Scientist: The target is the regulatory protein RecX from Bifidobacterium: MRLLDAADRPSGALRDRLIDKGYDDETVAAVVDRLIEVGLVDDESYAQSAVRYCVGRLMGYRGAVMELARKGVDRPLAERVCDEARMSGVFEDAAWELGRRSAAKTQGMDPKVRKRRFWSSGGRKGHDAETLRAVAHELFD

The starting nanobody, numbered sequentially along its chain, is: QVQLVESGGGLVQPGRSLRLSCAASGYTIGDSNPAWYRQAPGKQRELVASITRRGKTNYADSVKGRFTISRDNGKNTVYLQMNSLKPEDTAVYYCNVAYLGYWGQGTQVTVSS

The two are predicted to dock like this:
């Protein structure tokens, strides 16, 4: 199913792959446009699936936007889809779950060390500081 | 296999109430933030309400103050209490878990004189 390979990417990443394989710009544009026309490439559906995957990895809003951009999702689309996910509460829930797992993993350690490790992990995953502050206050103070 | 079964829909007069239920099997409701969405004919599906693992609730502005999402983890079920129903609440209501991942078949709610 080689057409499934095309459906596994947003249009920008597919374009880059075809250029890397040696096709010229006009051929690449025509192929990508055709795949979008027939529904085999759907950037919005891809972005939604990618956000769901990010949430499962306990990423925050900023982390998810950056990851979608890295995967080749157009920035305005990545922000719009992540905004919708944020409105549903999934990023806040992910931050609290990250905190619970961090608390369990660092049980018995020096309180300053536990709190610092949580902050570092939350920052790397792209959670906003206000949310991380609330989680840290509840679980590590 | 994950199954979500919505129930409790029906035809009611404006101002009345309905309680929707979504019973899950093959998936643990307490492990995610389940949500209710709705779709009226000719319109896009919209988020109505969600509840996180910590119990924090989120509501669409159009239903805030009238609808209440809740869950019973022991029964693996999520609920939507819909009070003061209006004709514009007419839609098919869908239960969702795993953020757009698993959906029920939907239950029709019709609010009409």
């Amino acid at each position: 199913m080689r057409l499934l390979d095309a459906a596994d990417r947003p249009s920008g990443a597919l374009r880059d792959r075809l250029i890397d394989k040696g096709y010229d710009d006009e051929t690449v544009a025509a192929v990508v446009d055709r795949l979008i026309e027939v529904g085999l490439v759907d950037d919005e559906s891809y972005a939604q699936s990618a956000v769901r995957y990010c949430v499962g990895r306990l990423m925050g809003y900023r982390g998810a936007v950056m990851e979608l951009a890295r995967k080749g999702v157009d920035r305005p689309l990545a922000e719009r889809v992540c905004d919708e996910a944020r409105m549903s509460g999934v990023f806040e829930d992910a931050a609290w779950e990250l905190g619970r797992r961090s608390a369990a993993k660092t049980q018995g350690m020096d309180p300053k060390v536990r709190k610092r490790r949580f902050w570092s992990s939350g920052g790397r995953k792209g959670h906003d500081a206000e949310t991380l502050r609330a989680v840290a206050h509840e679980l590590f103070d | 296999q994950v199954q979500l079964v919505e129930s409790g829909g029906g035809l009611v007069q404006p101002g009345r109430s309905l309680r929707l239920s979504c019973a899950a099997s093959g998936y643990t409701i307490g492990d995610s933030n389940p949500a209710w969405y709705r779709q009226a004919p000719g319109k896009q599906r919209e988020l109505v309400a969600s509840i996180t693992r910590r119990g924090k609730t989120n509501y669409a502005d159009s239903v805030k103050g009238r609808f209440t999402i809740s869950r019973d983890n022991g029964k693996n079920t999520v609920y939507l209490q819909m009070n003061s129903l209006k004709p514009e609440d007419t839609a098919v209501y869908y239960c969702n878990v795993a953020y757009l991942g698993y959906w029920g078949q939907g239950t029709q709610v019709t609010v009409s004189s």

Colleague: However plausible they seem, all these structures and binding effects are computed, not measured.

Scientist: Were the binder to carry G101R, how would it fare against the starting sequence?

Colleague: Better, by prediction. In CDR3, glycine only grazes target R52. Arginine packs against it, and binder Y99 gains a backbone hydrogen bond to the same residue. Those gains apparently outweigh having like charges close together. This becomes the parent sequence.

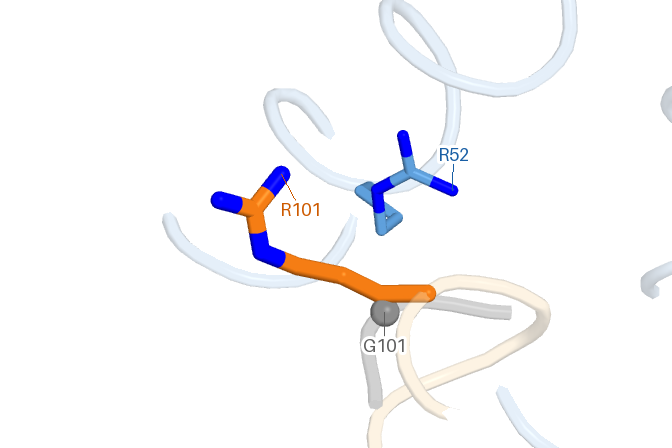
G101R beside target R52, with the old side chain gray, the new one orange and target residues blue. Here and below, any dashes link polar atoms that lie close in one sampled model; some don't hold up in repeat predictions, and the text doesn't count them.

Scientist: How should the N33H variant be ranked against the parent sequence?

Colleague: About level in the predictions, so N33 stays. This CDR1 asparagine hydrogen-bonds to the backbone of target G89 and rests on V90 and D93. Histidine bonds to the S88 backbone instead and rests on G89 and V90, seemingly an even trade.

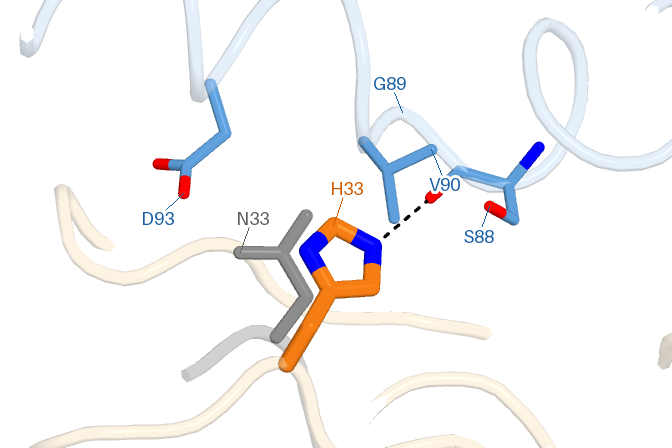
N33H with target S88, G89, V90 and D93.

Scientist: How does R101D compare in affinity?

Colleague: It is predicted to fall far short. An acid might seem a natural partner for target R52, which the arginine packs against, but the variant finds no reliable binding position. That leaves no new contacts to explain the loss.

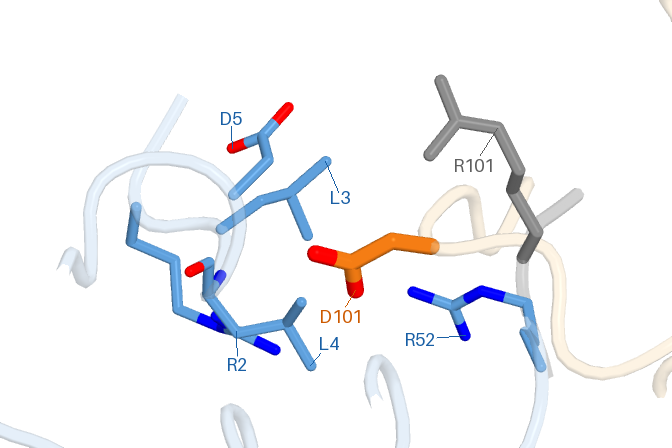
R101D laid onto the earlier design's pose, with target R2, L3, L4, D5 and R52.

Scientist: Is S50Y/T52N an upgrade?

Colleague: No, a large predicted downgrade. In CDR2, S50 hydrogen-bonds to the backbone of target S88, while T52 leans on target D93. The variant has no dependable placement. Tyrosine may be too bulky so near the target's backbone, though either mutation could be responsible.

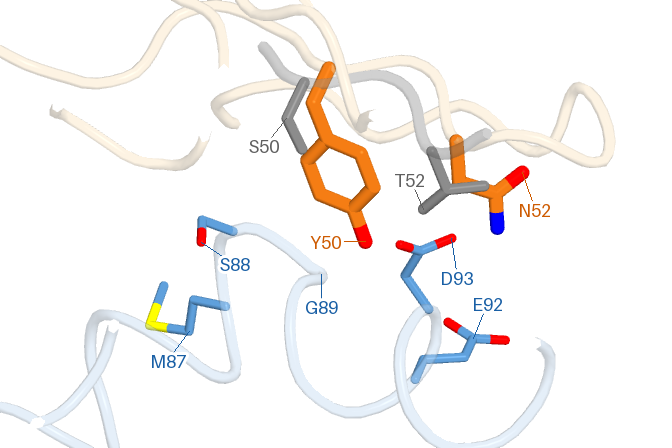
S50Y/T52N with target M87, S88, G89, E92 and D93.

Scientist: How would the binder fare with N33Q/R53H?

Colleague: Likely worse, the predictions say. Glutamine keeps the hydrogen bond to target G89. In CDR2, R53 packs and forms salt bridges with target D93 and E97, whereas histidine retains only the backbone hydrogen bond to D93. Losing that side-chain contact may contribute, but neither mutation is isolated.

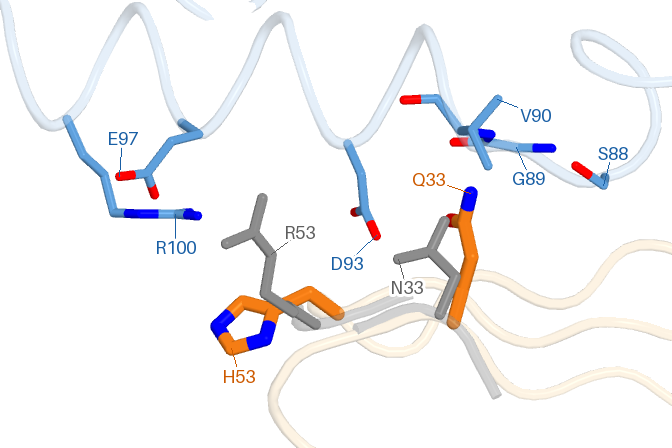
N33Q/R53H with target S88, G89, V90, D93, E97 and R100.

Scientist: Where does A98W/L100S rank?

Colleague: Far below the parent sequence in predicted binding. In CDR3, A98 just brushes target R52 and L100 lies against target Q48. The variant cannot be placed with confidence. Tryptophan may not fit where alanine sits, though the leucine is lost too.

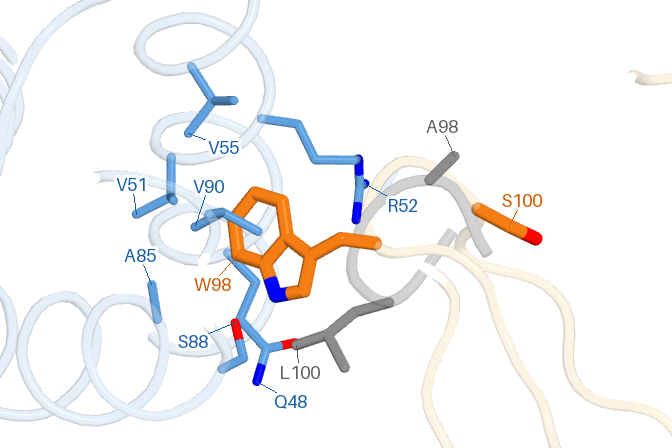
A98W/L100S laid onto the earlier design's pose, with target Q48, V51, R52, V55, A85, S88 and V90.

Scientist: I would like to know how R53H/R101Y compares.

Colleague: Its computed binding is much weaker. Histidine still touches target D93 but loses the salt bridges and the backbone hydrogen bond. Tyrosine packs on target R52, as arginine does. Binder S50 gains a bond to the M87 backbone, while N33 leaves target V90. The looser hold around D93 is a possible cause.

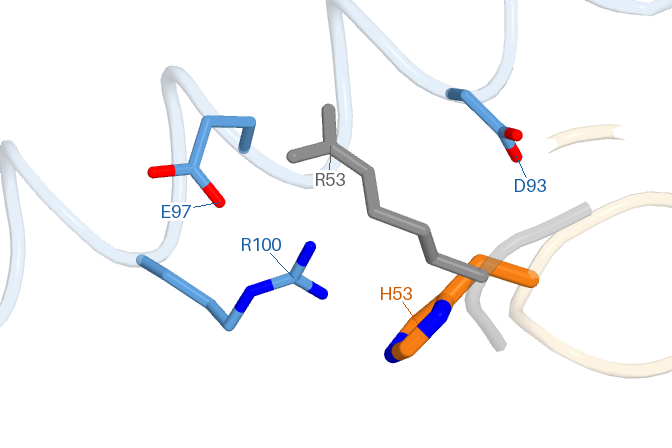
R53H with target D93, E97 and R100.

Scientist: Is N33H/R53G an improvement?

Colleague: No, a predicted step down. H33 hydrogen-bonds to target D93 and the S88 backbone, and binder N58 also bonds to that backbone. Glycine keeps the backbone bond to D93 but has no side chain for packing or salt bridges, and binder K56 stops packing on target E92. Since N33H alone is about neutral, glycine is the likelier cause.

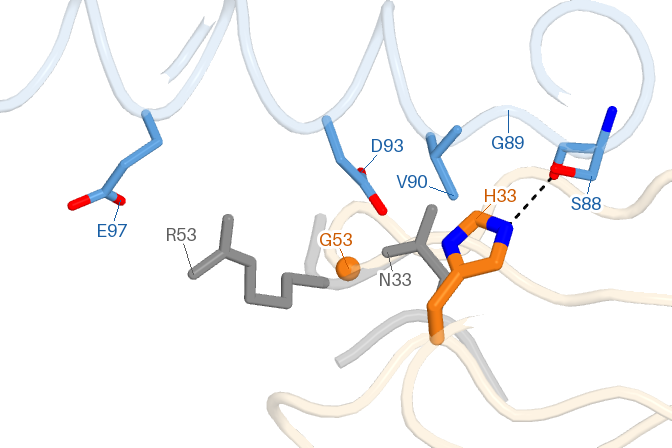
N33H/R53G with target S88, G89, V90, D93 and E97.

Scientist: What if the binder carried T52R/R101W?

Colleague: It would be expected to do far worse. Binder T52 rests on target D93 and R101 on target R52, and with both enlarged, no convincing arrangement emerges. Crowding is plausible, but I cannot assign it to either site.

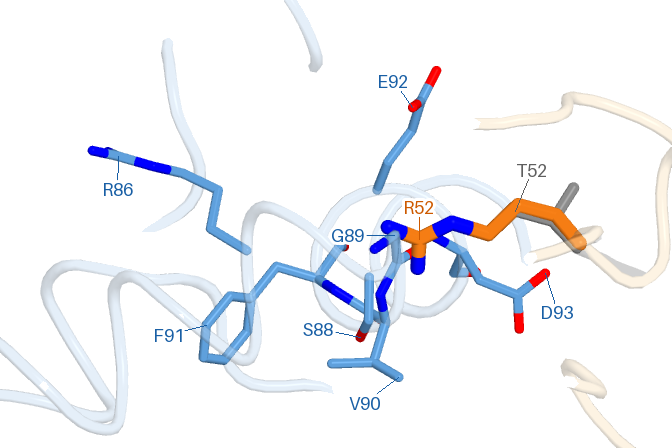
T52R laid onto the earlier design's pose, with target R86, S88, G89, V90, F91, E92 and D93.

Scientist: How should T52S/L100Q be ranked?

Colleague: Far below the parent sequence, as modelled. Serine lacks threonine's methyl group and hardly reaches target D93. Glutamine keeps leucine's contact with target Q48 and adds a hydrogen bond to E84, while binder Y99 bonds to the V81 backbone. These contacts do not explain so large a drop.

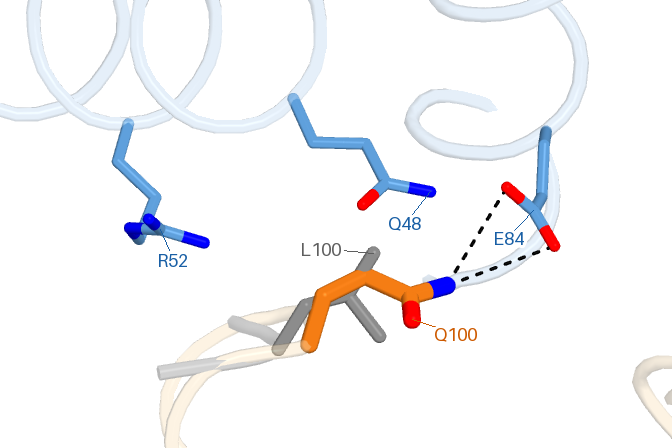
L100Q with target Q48, R52 and E84.

Scientist: How does Y99T compare in affinity?

Colleague: It falls short in the prediction. The CDR3 tyrosine lies across target V51, R52, A85 and V90, a largely nonpolar patch. Threonine keeps the backbone bond to R52 and touches V90, but loses V51 and A85. Binder S50 also loses its bond to target S88. New framework contacts, Y37 with target E84 and Q44 with R80, apparently cannot make up for the missing ring.

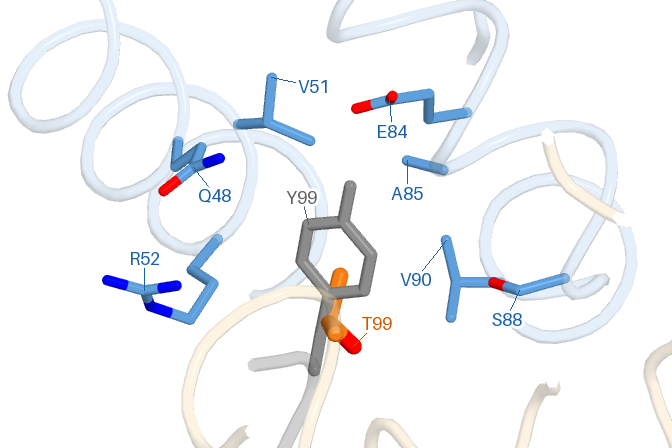
Y99T with target Q48, V51, R52, E84, A85, S88 and V90.

Scientist: Is Y99R an upgrade?

Colleague: No, a steep predicted downgrade, with no trustworthy binding position. Arginine would put a positive charge where the ring covers nonpolar side chains, next to target R52, which probably suits the patch poorly.

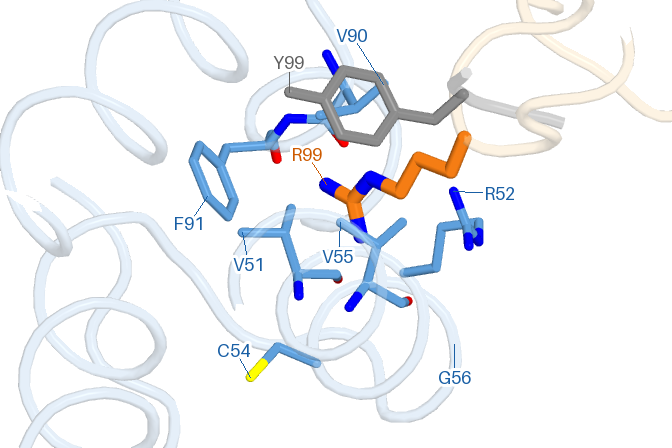
Y99R laid onto the earlier design's pose, with target V51, R52, C54, V55, G56, V90 and F91.

Scientist: Were the binder to carry K56R/Y99F, how would it fare?

Colleague: Better, by prediction, and both mutations enter the parent sequence. In CDR2, arginine preserves lysine's packing and salt bridge with target E92. Phenylalanine keeps V51, R52 and A85, and trades V90 for V81 and E84. Binder S50 and N58 gain hydrogen bonds to the target's M87 backbone, while L47 and T52 lose contacts with target S88 and D93, respectively. The ring may settle better without its hydroxyl, but the credit cannot be divided.

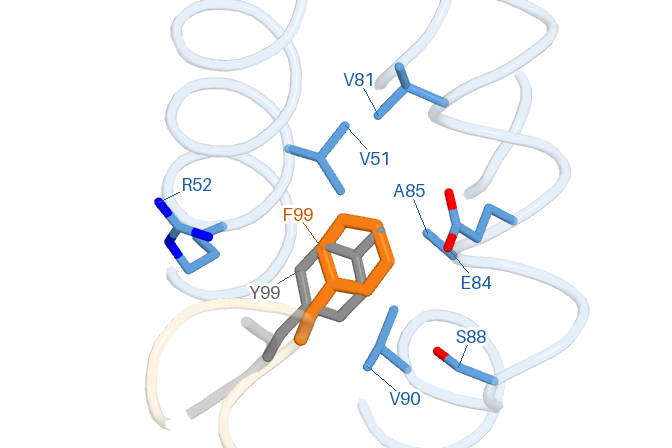
Y99F with target V51, R52, V81, E84, A85, S88 and V90.

Scientist: Where does N33A/R53I rank?

Colleague: Above the parent sequence in predicted binding, so both are carried forward. Alanine gives up the hydrogen bond N33 now makes to target S88 and only skims that region. R53 has no salt bridges in this parent sequence and sits near the like charge of target R100. Isoleucine removes that charge while keeping the packing and backbone bond with D93, and binder T52 comes to rest on target G89. Relieved repulsion may help, although histidine and glycine bring no gain in the earlier variants, and alanine could matter too.

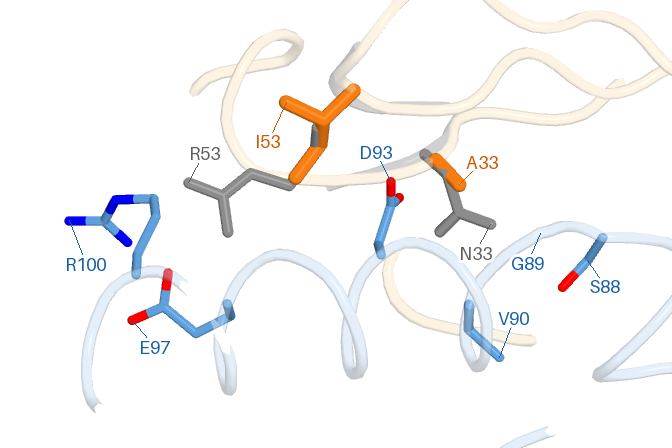
N33A/R53I with target S88, G89, V90, D93, E97 and R100.

Scientist: How does A98P/L100S compare with that?

Colleague: Its predicted affinity is lower. Proline packs on target V90, where alanine only brushes R52, and serine loses leucine's contact with Q48. Binder F99 shifts from target V81 and E84 toward V55 and V90, losing its backbone bond to R52. Proline's rigid backbone may be reshaping the loop.

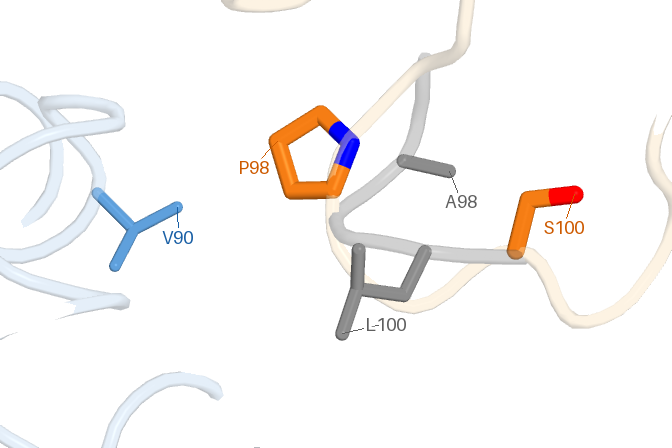
A98P/L100S with target V90, the old binder laid onto the new pose.

Scientist: Is L100S/R101D an upgrade?

Colleague: No, more of a predicted sidegrade, and the parent sequence stands. Serine leaves target Q48, while aspartate packs on target R52 in arginine's place. Binder F99 swaps packing on R52 for V90, and L47 regains target S88. R101D alone does far worse in an earlier background, so its effect seems to depend on the surrounding sequence.

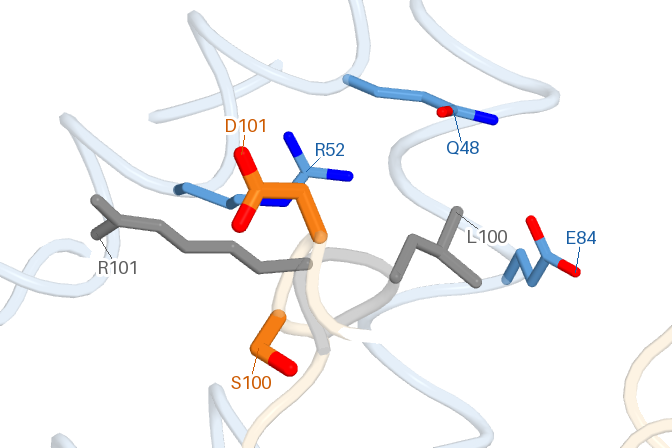
L100S/R101D with target Q48, R52 and E84.

Scientist: How would the binder fare with A98P alone?

Colleague: Far worse, in the prediction. Proline again meets target V90, and binder F99 makes the same shift, losing V81, E84 and its backbone bond to R52. Proline is therefore enough to displace the ring, which probably accounts for the loss. The contacts do not show why the drop is smaller alongside L100S.

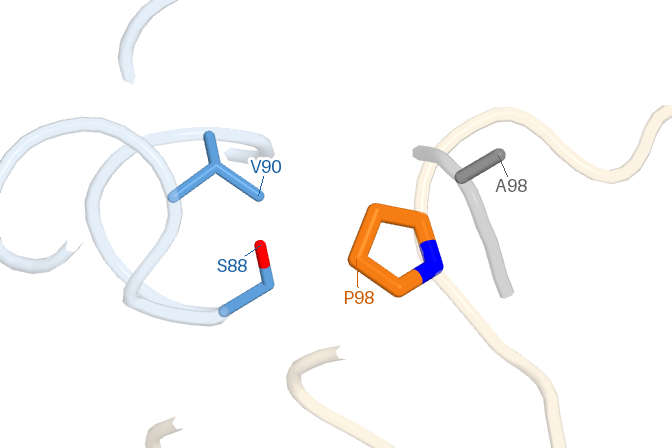
A98P with target S88 and V90.

Scientist: Which design comes out best overall?

Colleague: The one carrying N33A/R53I/K56R/Y99F/G101R, with a confidently modelled interface and far better predicted binding than the start: QVQLVESGGGLVQPGRSLRLSCAASGYTIGDSAPAWYRQAPGKQRELVASITIRGRTNYADSVKGRFTISRDNGKNTVYLQMNSLKPEDTAVYYCNVAFLRYWGQGTQVTVSS

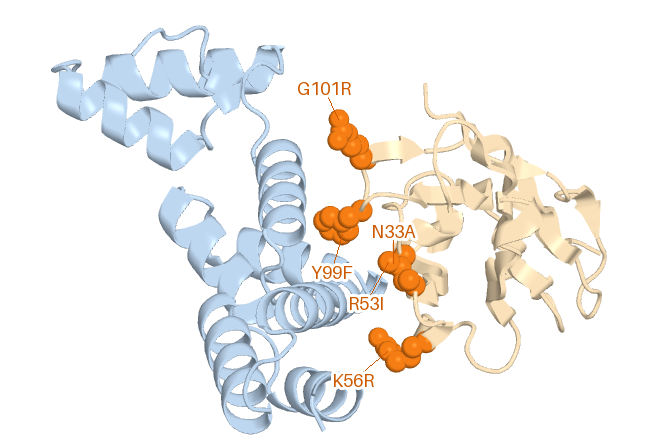
The final complex, target pale blue and binder pale orange, with side chains that differ from the start as orange spheres.

Scientist: What does this target want from a binder?

Colleague: In CDR3, the predictions favor an aromatic ring at 99, phenylalanine in the best design, covering the helical surface of target V51, R52, V81, E84 and A85, with its backbone bonded to R52. Beside it they favor a small alanine at 98 and arginine at 101 packing on R52. L100 rests on target Q48, though L100S/R101D is tolerated.

In CDR2, they favor small polar residues, S50 and N58, bonding to the target's backbone around M87 and S88, with framework L47 against M87. Binder T52 rests on target G89, R54 packs on W96, and a positive side chain at 56 pairs with E92. Position 53 needs no charge: isoleucine against target D93 does well when paired with alanine at 33.

They disfavor proline at 98 and threonine or arginine at 99. Less certainly, since these mutations come in pairs, they disfavor bulk at 50 or 98, replacing T52, histidine or glycine at 53, and large aromatics at 101.